Designing a minibinder against a microsporidian tRNA-intron lyase

Our target was tRNA-intron lyase from Microsporidia, possibly a single domain of it: MGTHQEKREVLRRMFQERGFVVGDGLKYGVDLLLYTDCPSKVHSRYGILIDRRHTLLDIVGVQRTCASVNKALVVVFFDGLDVQMVSAERMELSGGGDRSLAARSPGT

The binder began as this sequence: SLFELFKLSFPLPGADPDDPSESLELTPLPPESEEEIRQMSRAELLRRAMRVVRRAVRNWFPGESEEEKERRVRLARRQVERSLREYLRRR

Structure prediction before any mutation:
């Protein structure tokens, strides 16, 4: 209870220190949204999800929601004082199915 | 902005391993600056990437045996090592 809220606050400060504007992500099933500028000028770039015993399918579901509105998903693991982050994107294979062409970057 | 390292691919449970449209791609996002990351050894970068992999495997596949999870970690390690070789060649 307080642990999740504490994790949210740690991340909020960390991202604010990196120059992001931080908003609430509940509408998209994530904990935080990151904006690279004033929210009145830009859409949020990232959805931040604190891992809470999610299954892979849960992560995929959240990622699909984020992708539908052009947001990259970032999953965060806390290990004591360490914060481990990973962006997650579903692989897309348009027109081919060739695995050698699978390198993709997240959207903006 | 968030600095992205290299990508690695996690096949979904039950996916055909030969059909990557059923995969989740993960990209570690280190807290350090890009300049600090450029100074890290291959071994340190590998350790950091594998910490993320192990956490994801431990948390996201609760129905799998420990042997199945270890297989996922071994396969991911091979991907990470190949991706690191390419990254370091360009760095």
């Amino acid at each position: 209870m307080g642990t999740h809220q504490e994790k949210r606050e740690v991340l909020r400060r960390m991202f604010q220190e990196r120059g992001f504007v931080v908003g609430d992500g509940l509408k998209y099933g994530v904990d935080l949204l990151l904006y690279t500028d004033c929210p009145s000028k830009v859409h949020s770039r990232y959805g931040i999800l604190i891992d809470r015993r999610h299954t892979l399918l849960d992560i995929v579901g959240v990622q699909r929601t984020c992708a539908s509105v052009n947001k990259a998903l970032v999953v965060v693991f806390f290990d004591g004082l360490d914060v481990q982050m990973v962006s997650a994107e579903r692989m897309e294979l348009s027109g081919g199915g060739d695995r050698s062409l699978a390198a993709r970057s997240p959207g903006t | 902005s968030l600095f992205e390292l290299f990508k690695l691919s996690f096949p979904l449970p039950g996916a055909d391993p030969d059909d990557p449209s059923e995969s989740l791609e993960l990209t570690p996002l280190p807290p350090e600056s890009e300049e600090e990351i450029r100074q890290m050894s291959r071994a340190e970068l590998l350790r950091r990437a594998m910490r993320v992999v192990r956490r994801a495997v431990r948390n996201w596949f609760p129905g799998e045996s420990e042997e199945e999870k270890e297989r996922r970690v071994r396969l991911a390690r091979r991907q990470v090592e190949r991706s690191l070789r390419e990254y370091l060649r360009r760095r």

Every structure and binding effect described here was predicted by computation, and none was measured.

The first variant combined L26Q and R55S. In the starting design, our initial template, strand residue L26 lay against the target's V86 and A88, while helix residue R55 rested on target F77 and hydrogen-bonded to the F78 backbone. This variant looked like a far worse binder than the template in the prediction. No reliable pose emerged. Losing a hydrophobic leucine may have hurt, but either substitution could have been responsible.

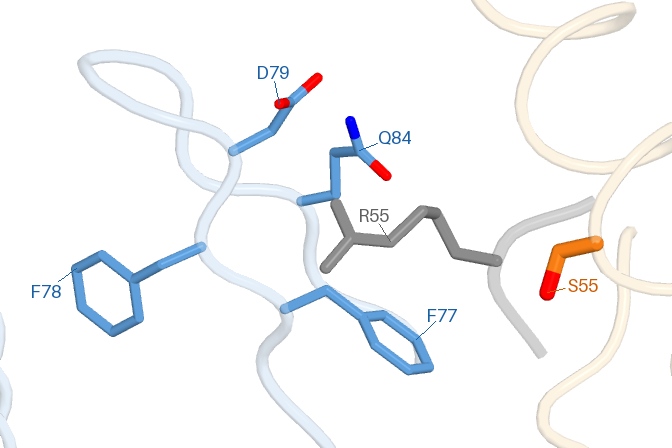
R55S is overlaid on the template's pose near target F77, F78, D79 and Q84, with the old side chain gray, the new one orange and target residues blue. Dashes in these pictures mark polar contacts in a single prediction; only those that persist from model to model count as bonds in the text.

Next came L24N and L29I. The binder's strand residue L24 touched target L56, A88 and E89, and its loop residue L29 sat against target V74 and M85 through S87. The pair appeared to impair predicted binding severely. The binder could not be placed with confidence, perhaps because a polar asparagine suited the leucine's largely hydrophobic surroundings poorly.

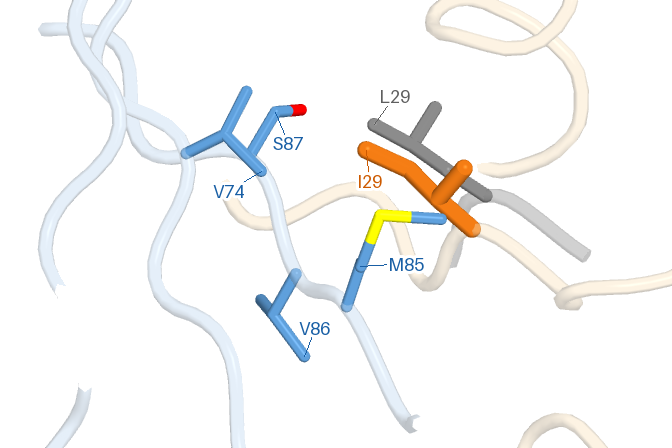
L29I is shown beside target V74, M85, V86 and S87.

L26D and R55F again replaced the leucine on target V86 and A88 and the arginine on target F77. Relative to the template, they made the modelled interaction much weaker. There was no trustworthy complex to inspect, although burying an aspartate's charge against valine and alanine would plausibly be costly.

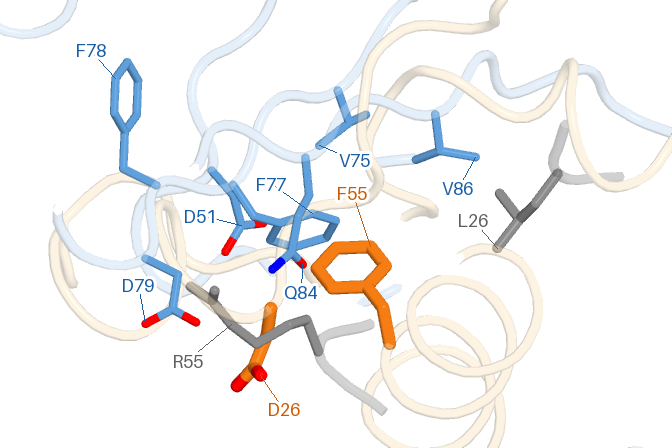
R55F and L26D are overlaid on the template's pose, with target residues including F77, Q84 and V86.

Then S1I was paired with L26R. The binder's first residue only grazed target F20, whereas L26 covered target V86 and A88. This variant looked like a much poorer binder in the model, and its position was uncertain. Three polar or charged replacements for L26 had now accompanied large losses, suggesting a need for a hydrophobic side chain, though none was tested alone.

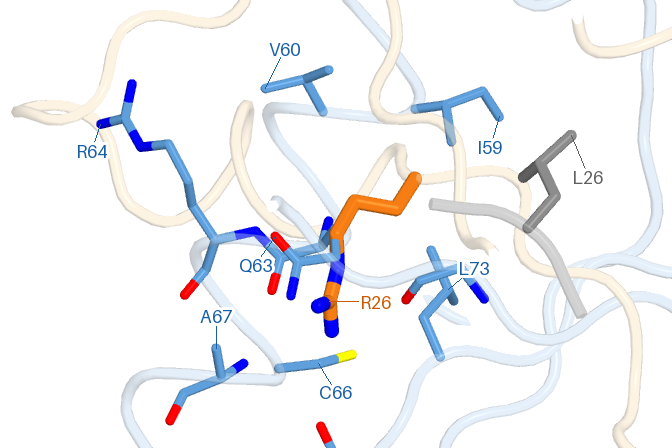
L26R is overlaid on the template's pose among target residues including I59, V60, Q63 and A88.

K7G and R38E changed a binder loop lysine that brushed target E89 and a first-helix arginine with no lasting target contact. Together they appeared to impair predicted binding. Neither new residue engaged the target steadily, so the contacts explained little. A looser loop or the loss of positive charge might have mattered.

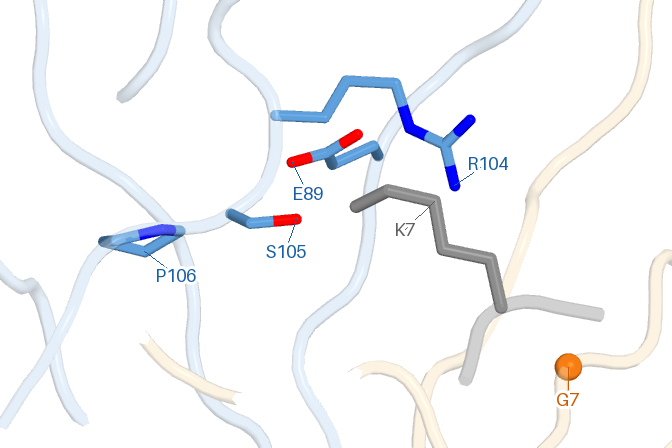
K7G is shown with target E89, R104, S105 and P106.

The following variant carried L29I and R55N. Binder L29 lay on target V74 and M85 through S87, with a backbone hydrogen bond to M85, and binder R55 met target F77 and F78. The substitutions made the predicted interaction stronger, and this variant became the template. I29 kept the leucine's contacts except target V86, while N55 stayed on target F77 and hydrogen-bonded to Q84. Elsewhere, binder E4 gained a hydrogen bond to target S87, and binder P31 lost one to target R18. The short amide may have suited its polar neighbor, but the credit could not be divided. Since isoleucine was tolerated here, L24N became the likelier cause of the earlier loss.

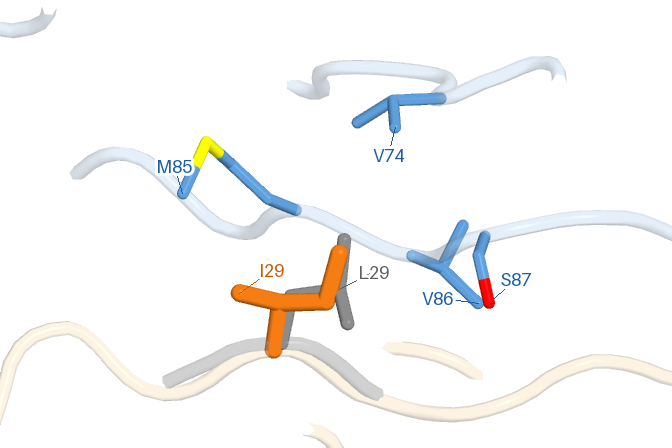
L29I appears with target V74 and M85 through S87.

On this template came L24Y and N59R. Binder L24 now rested on target A88, and N59, in the binder's second helix, hydrogen-bonded to target D51. The variant looked like a worse binder in the prediction. Y24 reached target V60, E89 and R90 and hydrogen-bonded to Q63, and R59 formed a salt bridge with target D51. However, the hydrogen bonds from binder W60 to target D51 and from binder E4 to target S87 disappeared, so accommodating the larger side chains may have carried a price.

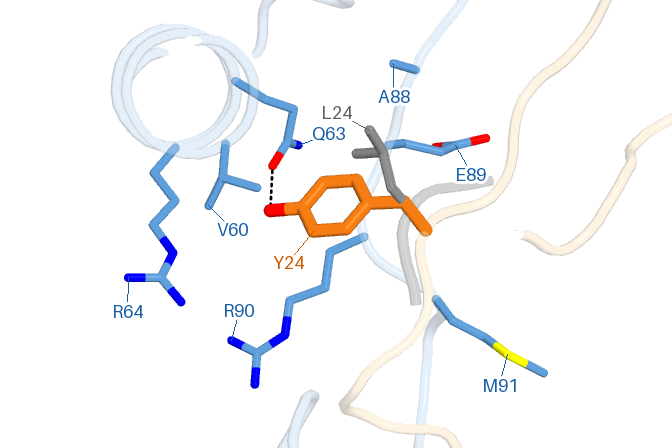
L24Y is shown among target residues including V60, Q63, A88 and R90.

E22S and P28L altered two peripheral binder residues, one skimming target R90 and the other target M85 and V86. They appeared to have essentially no effect on predicted binding, and the template stayed. S22 made no stable contact and L28 remained as marginal as the proline, consistent with neither side chain contributing much.

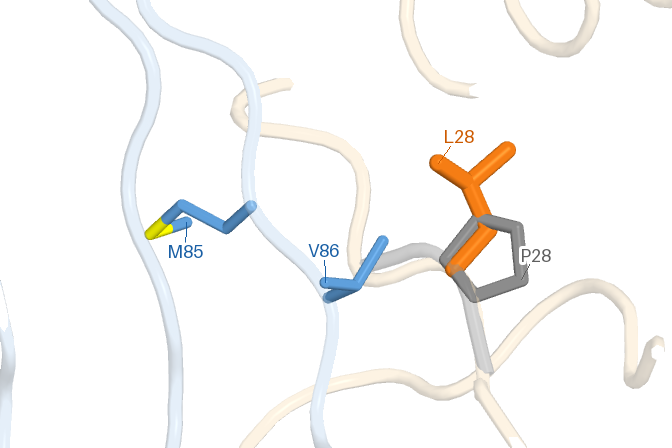
P28L is shown next to target M85 and V86.

S23A was then combined with N59R. Binder S23 shared a backbone hydrogen bond with target M91, and binder N59 hydrogen-bonded to target D51. Relative to the template, the pair made the computed interaction stronger, and both were carried forward. A23 only brushed target R90 in this model, but R59 formed a salt bridge with target D51 and leaned on F77. Arginine offers both a positive tip and a long stem for packing, which probably suited an acid beside an aromatic ring, though its effect was not isolated.

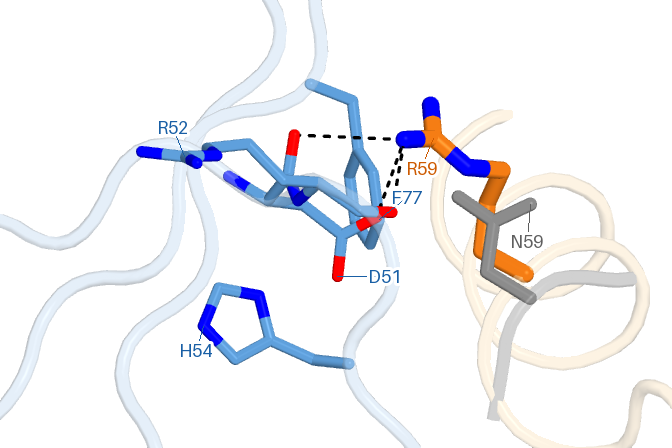
N59R is shown with target D51, R52, H54 and F77.

Next were L2N and P28Y. Near the binder's amino terminus, L2 nestled against target F20 and Y46, while binder P28 lightly touched target M85 and V86. The variant looked like a poorer binder than the template when modelled. N2 left the aromatic pair and merely grazed target S105, Y28 stayed peripheral, and binder K7 lost a salt bridge to target E89. The likeliest explanation was the removal of a hydrophobic anchor.

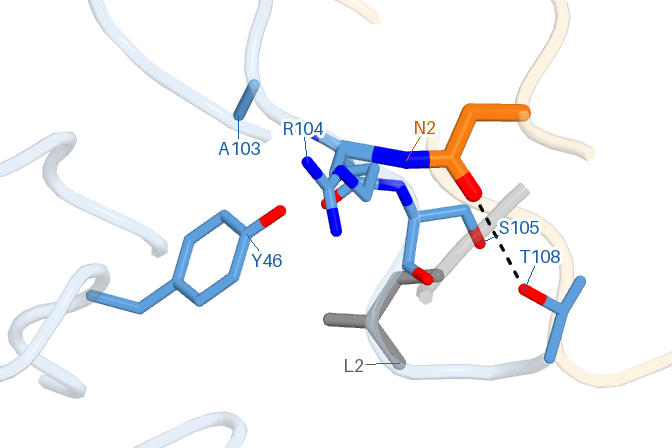
L2N is shown with the earlier binder overlaid on the new pose, near target residues including Y46, R104 and S105.

N55R and R59N restored the binder's original helix residues. N55 had been hydrogen-bonding to target D79 and Q84, R59 had been paired with target D51, and both touched target F77. The reversal appeared to impair predicted binding. R55 returned to the target's F78 backbone, and N59 offered D51 a hydrogen bond in place of the salt bridge. This supported N55 and R59 as a pair without separating their contributions.

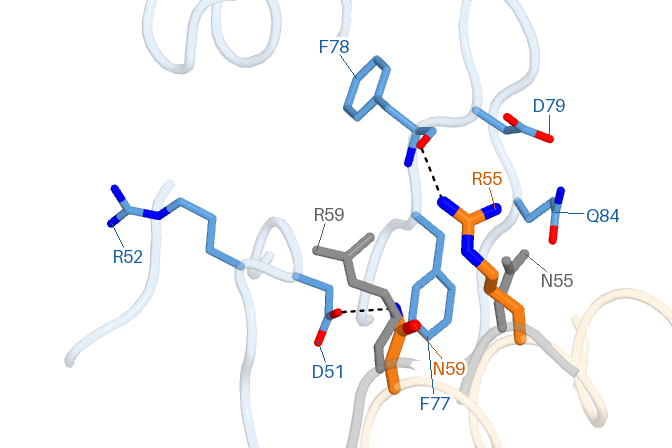
R59N and N55R are shown with target residues including D51, F77, F78 and Q84.

I29V and F61L trimmed two binder loop residues, the first lying on target V74, M85 and S87 and the second on target L56. They made the predicted interaction stronger, giving a new template. V29 kept the backbone hydrogen bond to target M85 and fitted against M85 and V86, while L61 still covered target L56. Smaller hydrophobic groups may have settled more easily, but the contacts did not clearly explain the gain.

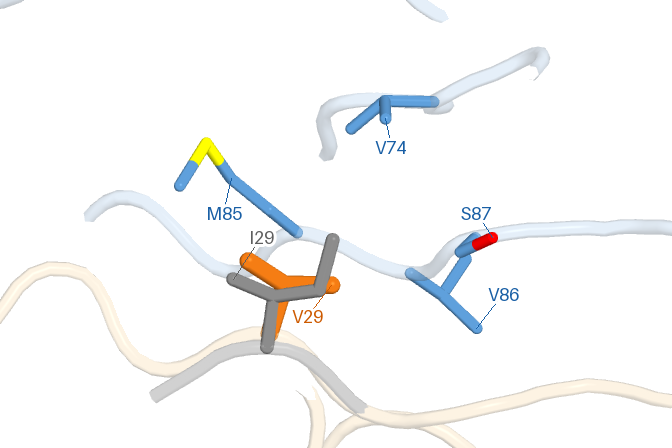
I29V is shown beside target V74, M85, V86 and S87.

S21F and V52S followed. Binder loop residue S21 skimmed target M91 and L93, and V52, on the binder's second helix, pressed against target V86. This variant looked like a far worse binder in the prediction, with no dependable pose. Serine may have stripped hydrophobic cover from V86, or the bulky phenylalanine may have disturbed the loop.

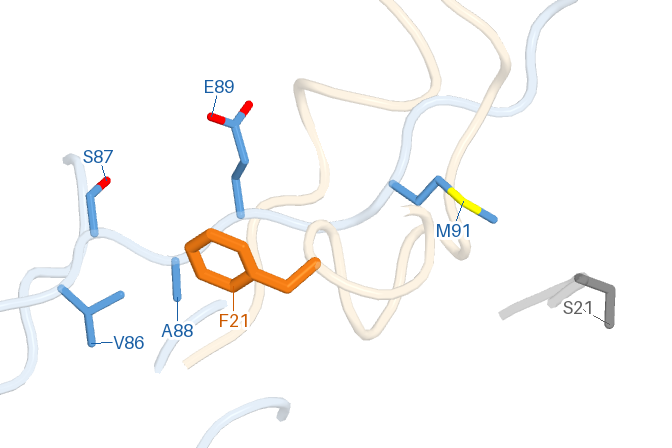
S21F is overlaid on the template's pose near target V86 through E89 and M91.

P20T came with L24Y. The binder's loop proline made only glancing contact with target M91, while its L24 now sat against target L56, V60 and R90. The pair appeared to impair modelled binding greatly. T20 remained marginal, and Y24 again hydrogen-bonded to target Q63, but neither it nor binder L12 now touched target L56. Uncovering that leucine may have contributed, as may losing the proline's rigidity.

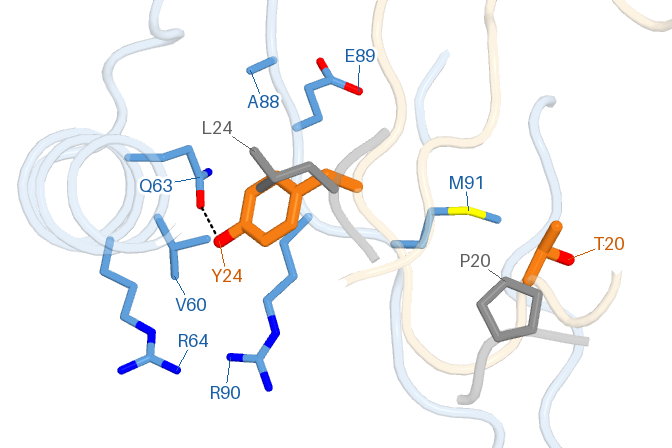
L24Y and P20T are shown with target residues including V60, Q63, R90 and M91.

N55R and A56V changed neighbors on the binder's second helix. N55 touched target F77 and hydrogen-bonded to Q84, and A56 scarcely reached F77. Relative to the template, they made the predicted interaction weaker. R55 gained a salt bridge to target D79 and V56 met target F77, but the Q84 bond was gone and binder R59 no longer lay against target D51. Crowding around the ring might have outweighed the new contacts.

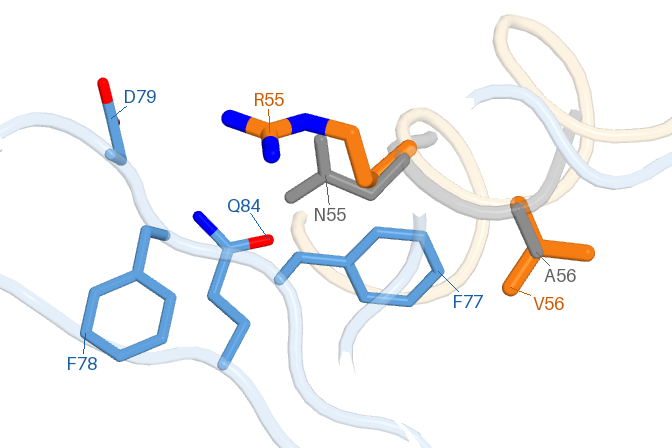
N55R and A56V are shown near target F77, F78, D79 and Q84.

L24Y was also tried with L26I, replacing the binder leucines on target L56, V60 and R90 and on target V86 and A88. The variant looked neither better nor worse in predicted binding, and was not kept. I26 preserved the leucine's contacts, fitting a hydrophobic preference there. Y24 again bonded to target Q63, while binder P13 lost contact with target L56. Tyrosine was thus tolerable in some company, but had never been part of a gain.

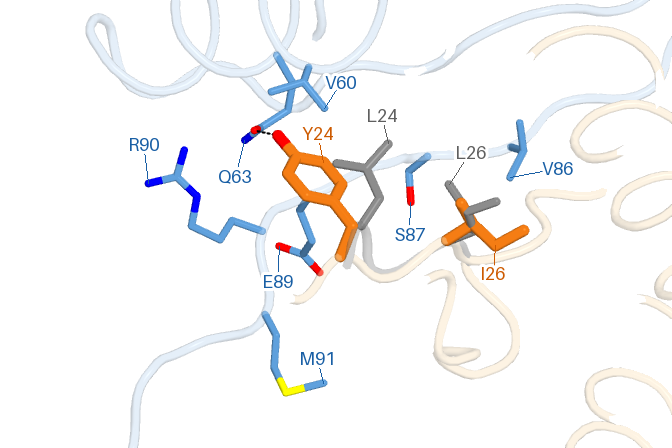
L24Y and L26I are shown with target residues including V60, Q63, V86 and R90.

L2K and L24K replaced the binder leucine on target F15, F20 and Y46 and the one on target L56, V60 and R90. They appeared to impair predicted binding sharply. K2 had no persistent contact, and K24, despite hydrogen-bonding to target Q63, sat near the target's positive R64 and R90. A lost anchor and charge repulsion were both plausible causes.

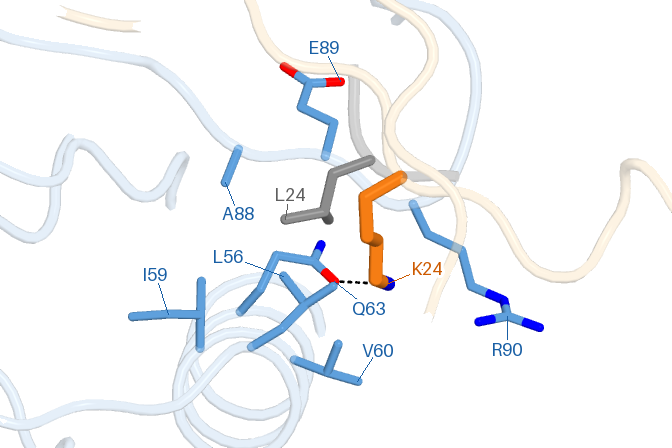
L24K is shown among target residues including L56, V60, Q63 and R90.

The best design overall therefore carried S23A, L29V, R55N, N59R and F61L. Its interface was modelled with confidence, and it was predicted to bind far better than the starting design.

Its sequence was: SLFELFKLSFPLPGADPDDPSEALELTPVPPESEEEIRQMSRAELLRRAMRVVRNAVRRWLPGESEEEKERRVRLARRQVERSLREYLRRR

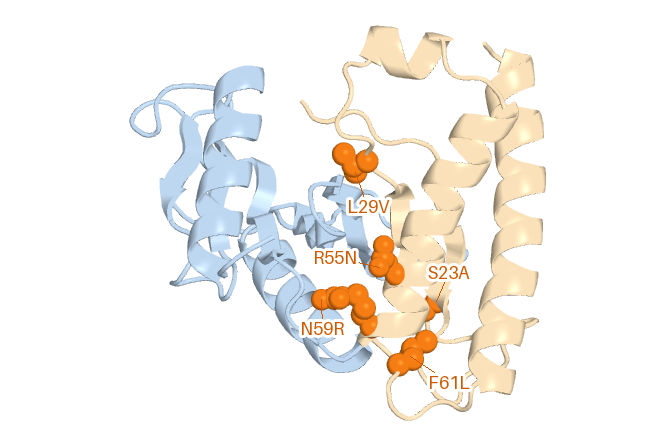
The whole final complex shows the target in pale blue and the binder in pale orange, with side chains that differ from the start as orange spheres.

So what did this target want? The predictions favored a binder strand running along the target's M85 to M91, held by backbone hydrogen bonds from binder positions 23, 25, 27 and 29. They favored modest hydrophobic side chains along it: leucine at 24, leucine or isoleucine at 26, and valine or isoleucine at 29. Around that strand, binder L2 covered the target's F15, F20 and Y46, binder V52 met target V86, and binder F10, L12, P13, W60 and L61 gathered on target L56.

On the binder's second helix, the predictions preferred asparagine at 55 facing target Q84 and arginine at 59 facing target D51, both resting on target F77. Binder R51, paired with target D79 and D82, and the extensively engaged W60 also looked important, though neither was varied. The predictions disfavored variants with strongly polar or charged residues at binder positions 2, 24, 26 or 52, or with arginine restored at 55, and showed no advantage for tyrosine at 24. Because substitutions always came in pairs, each single-position preference remained an inference.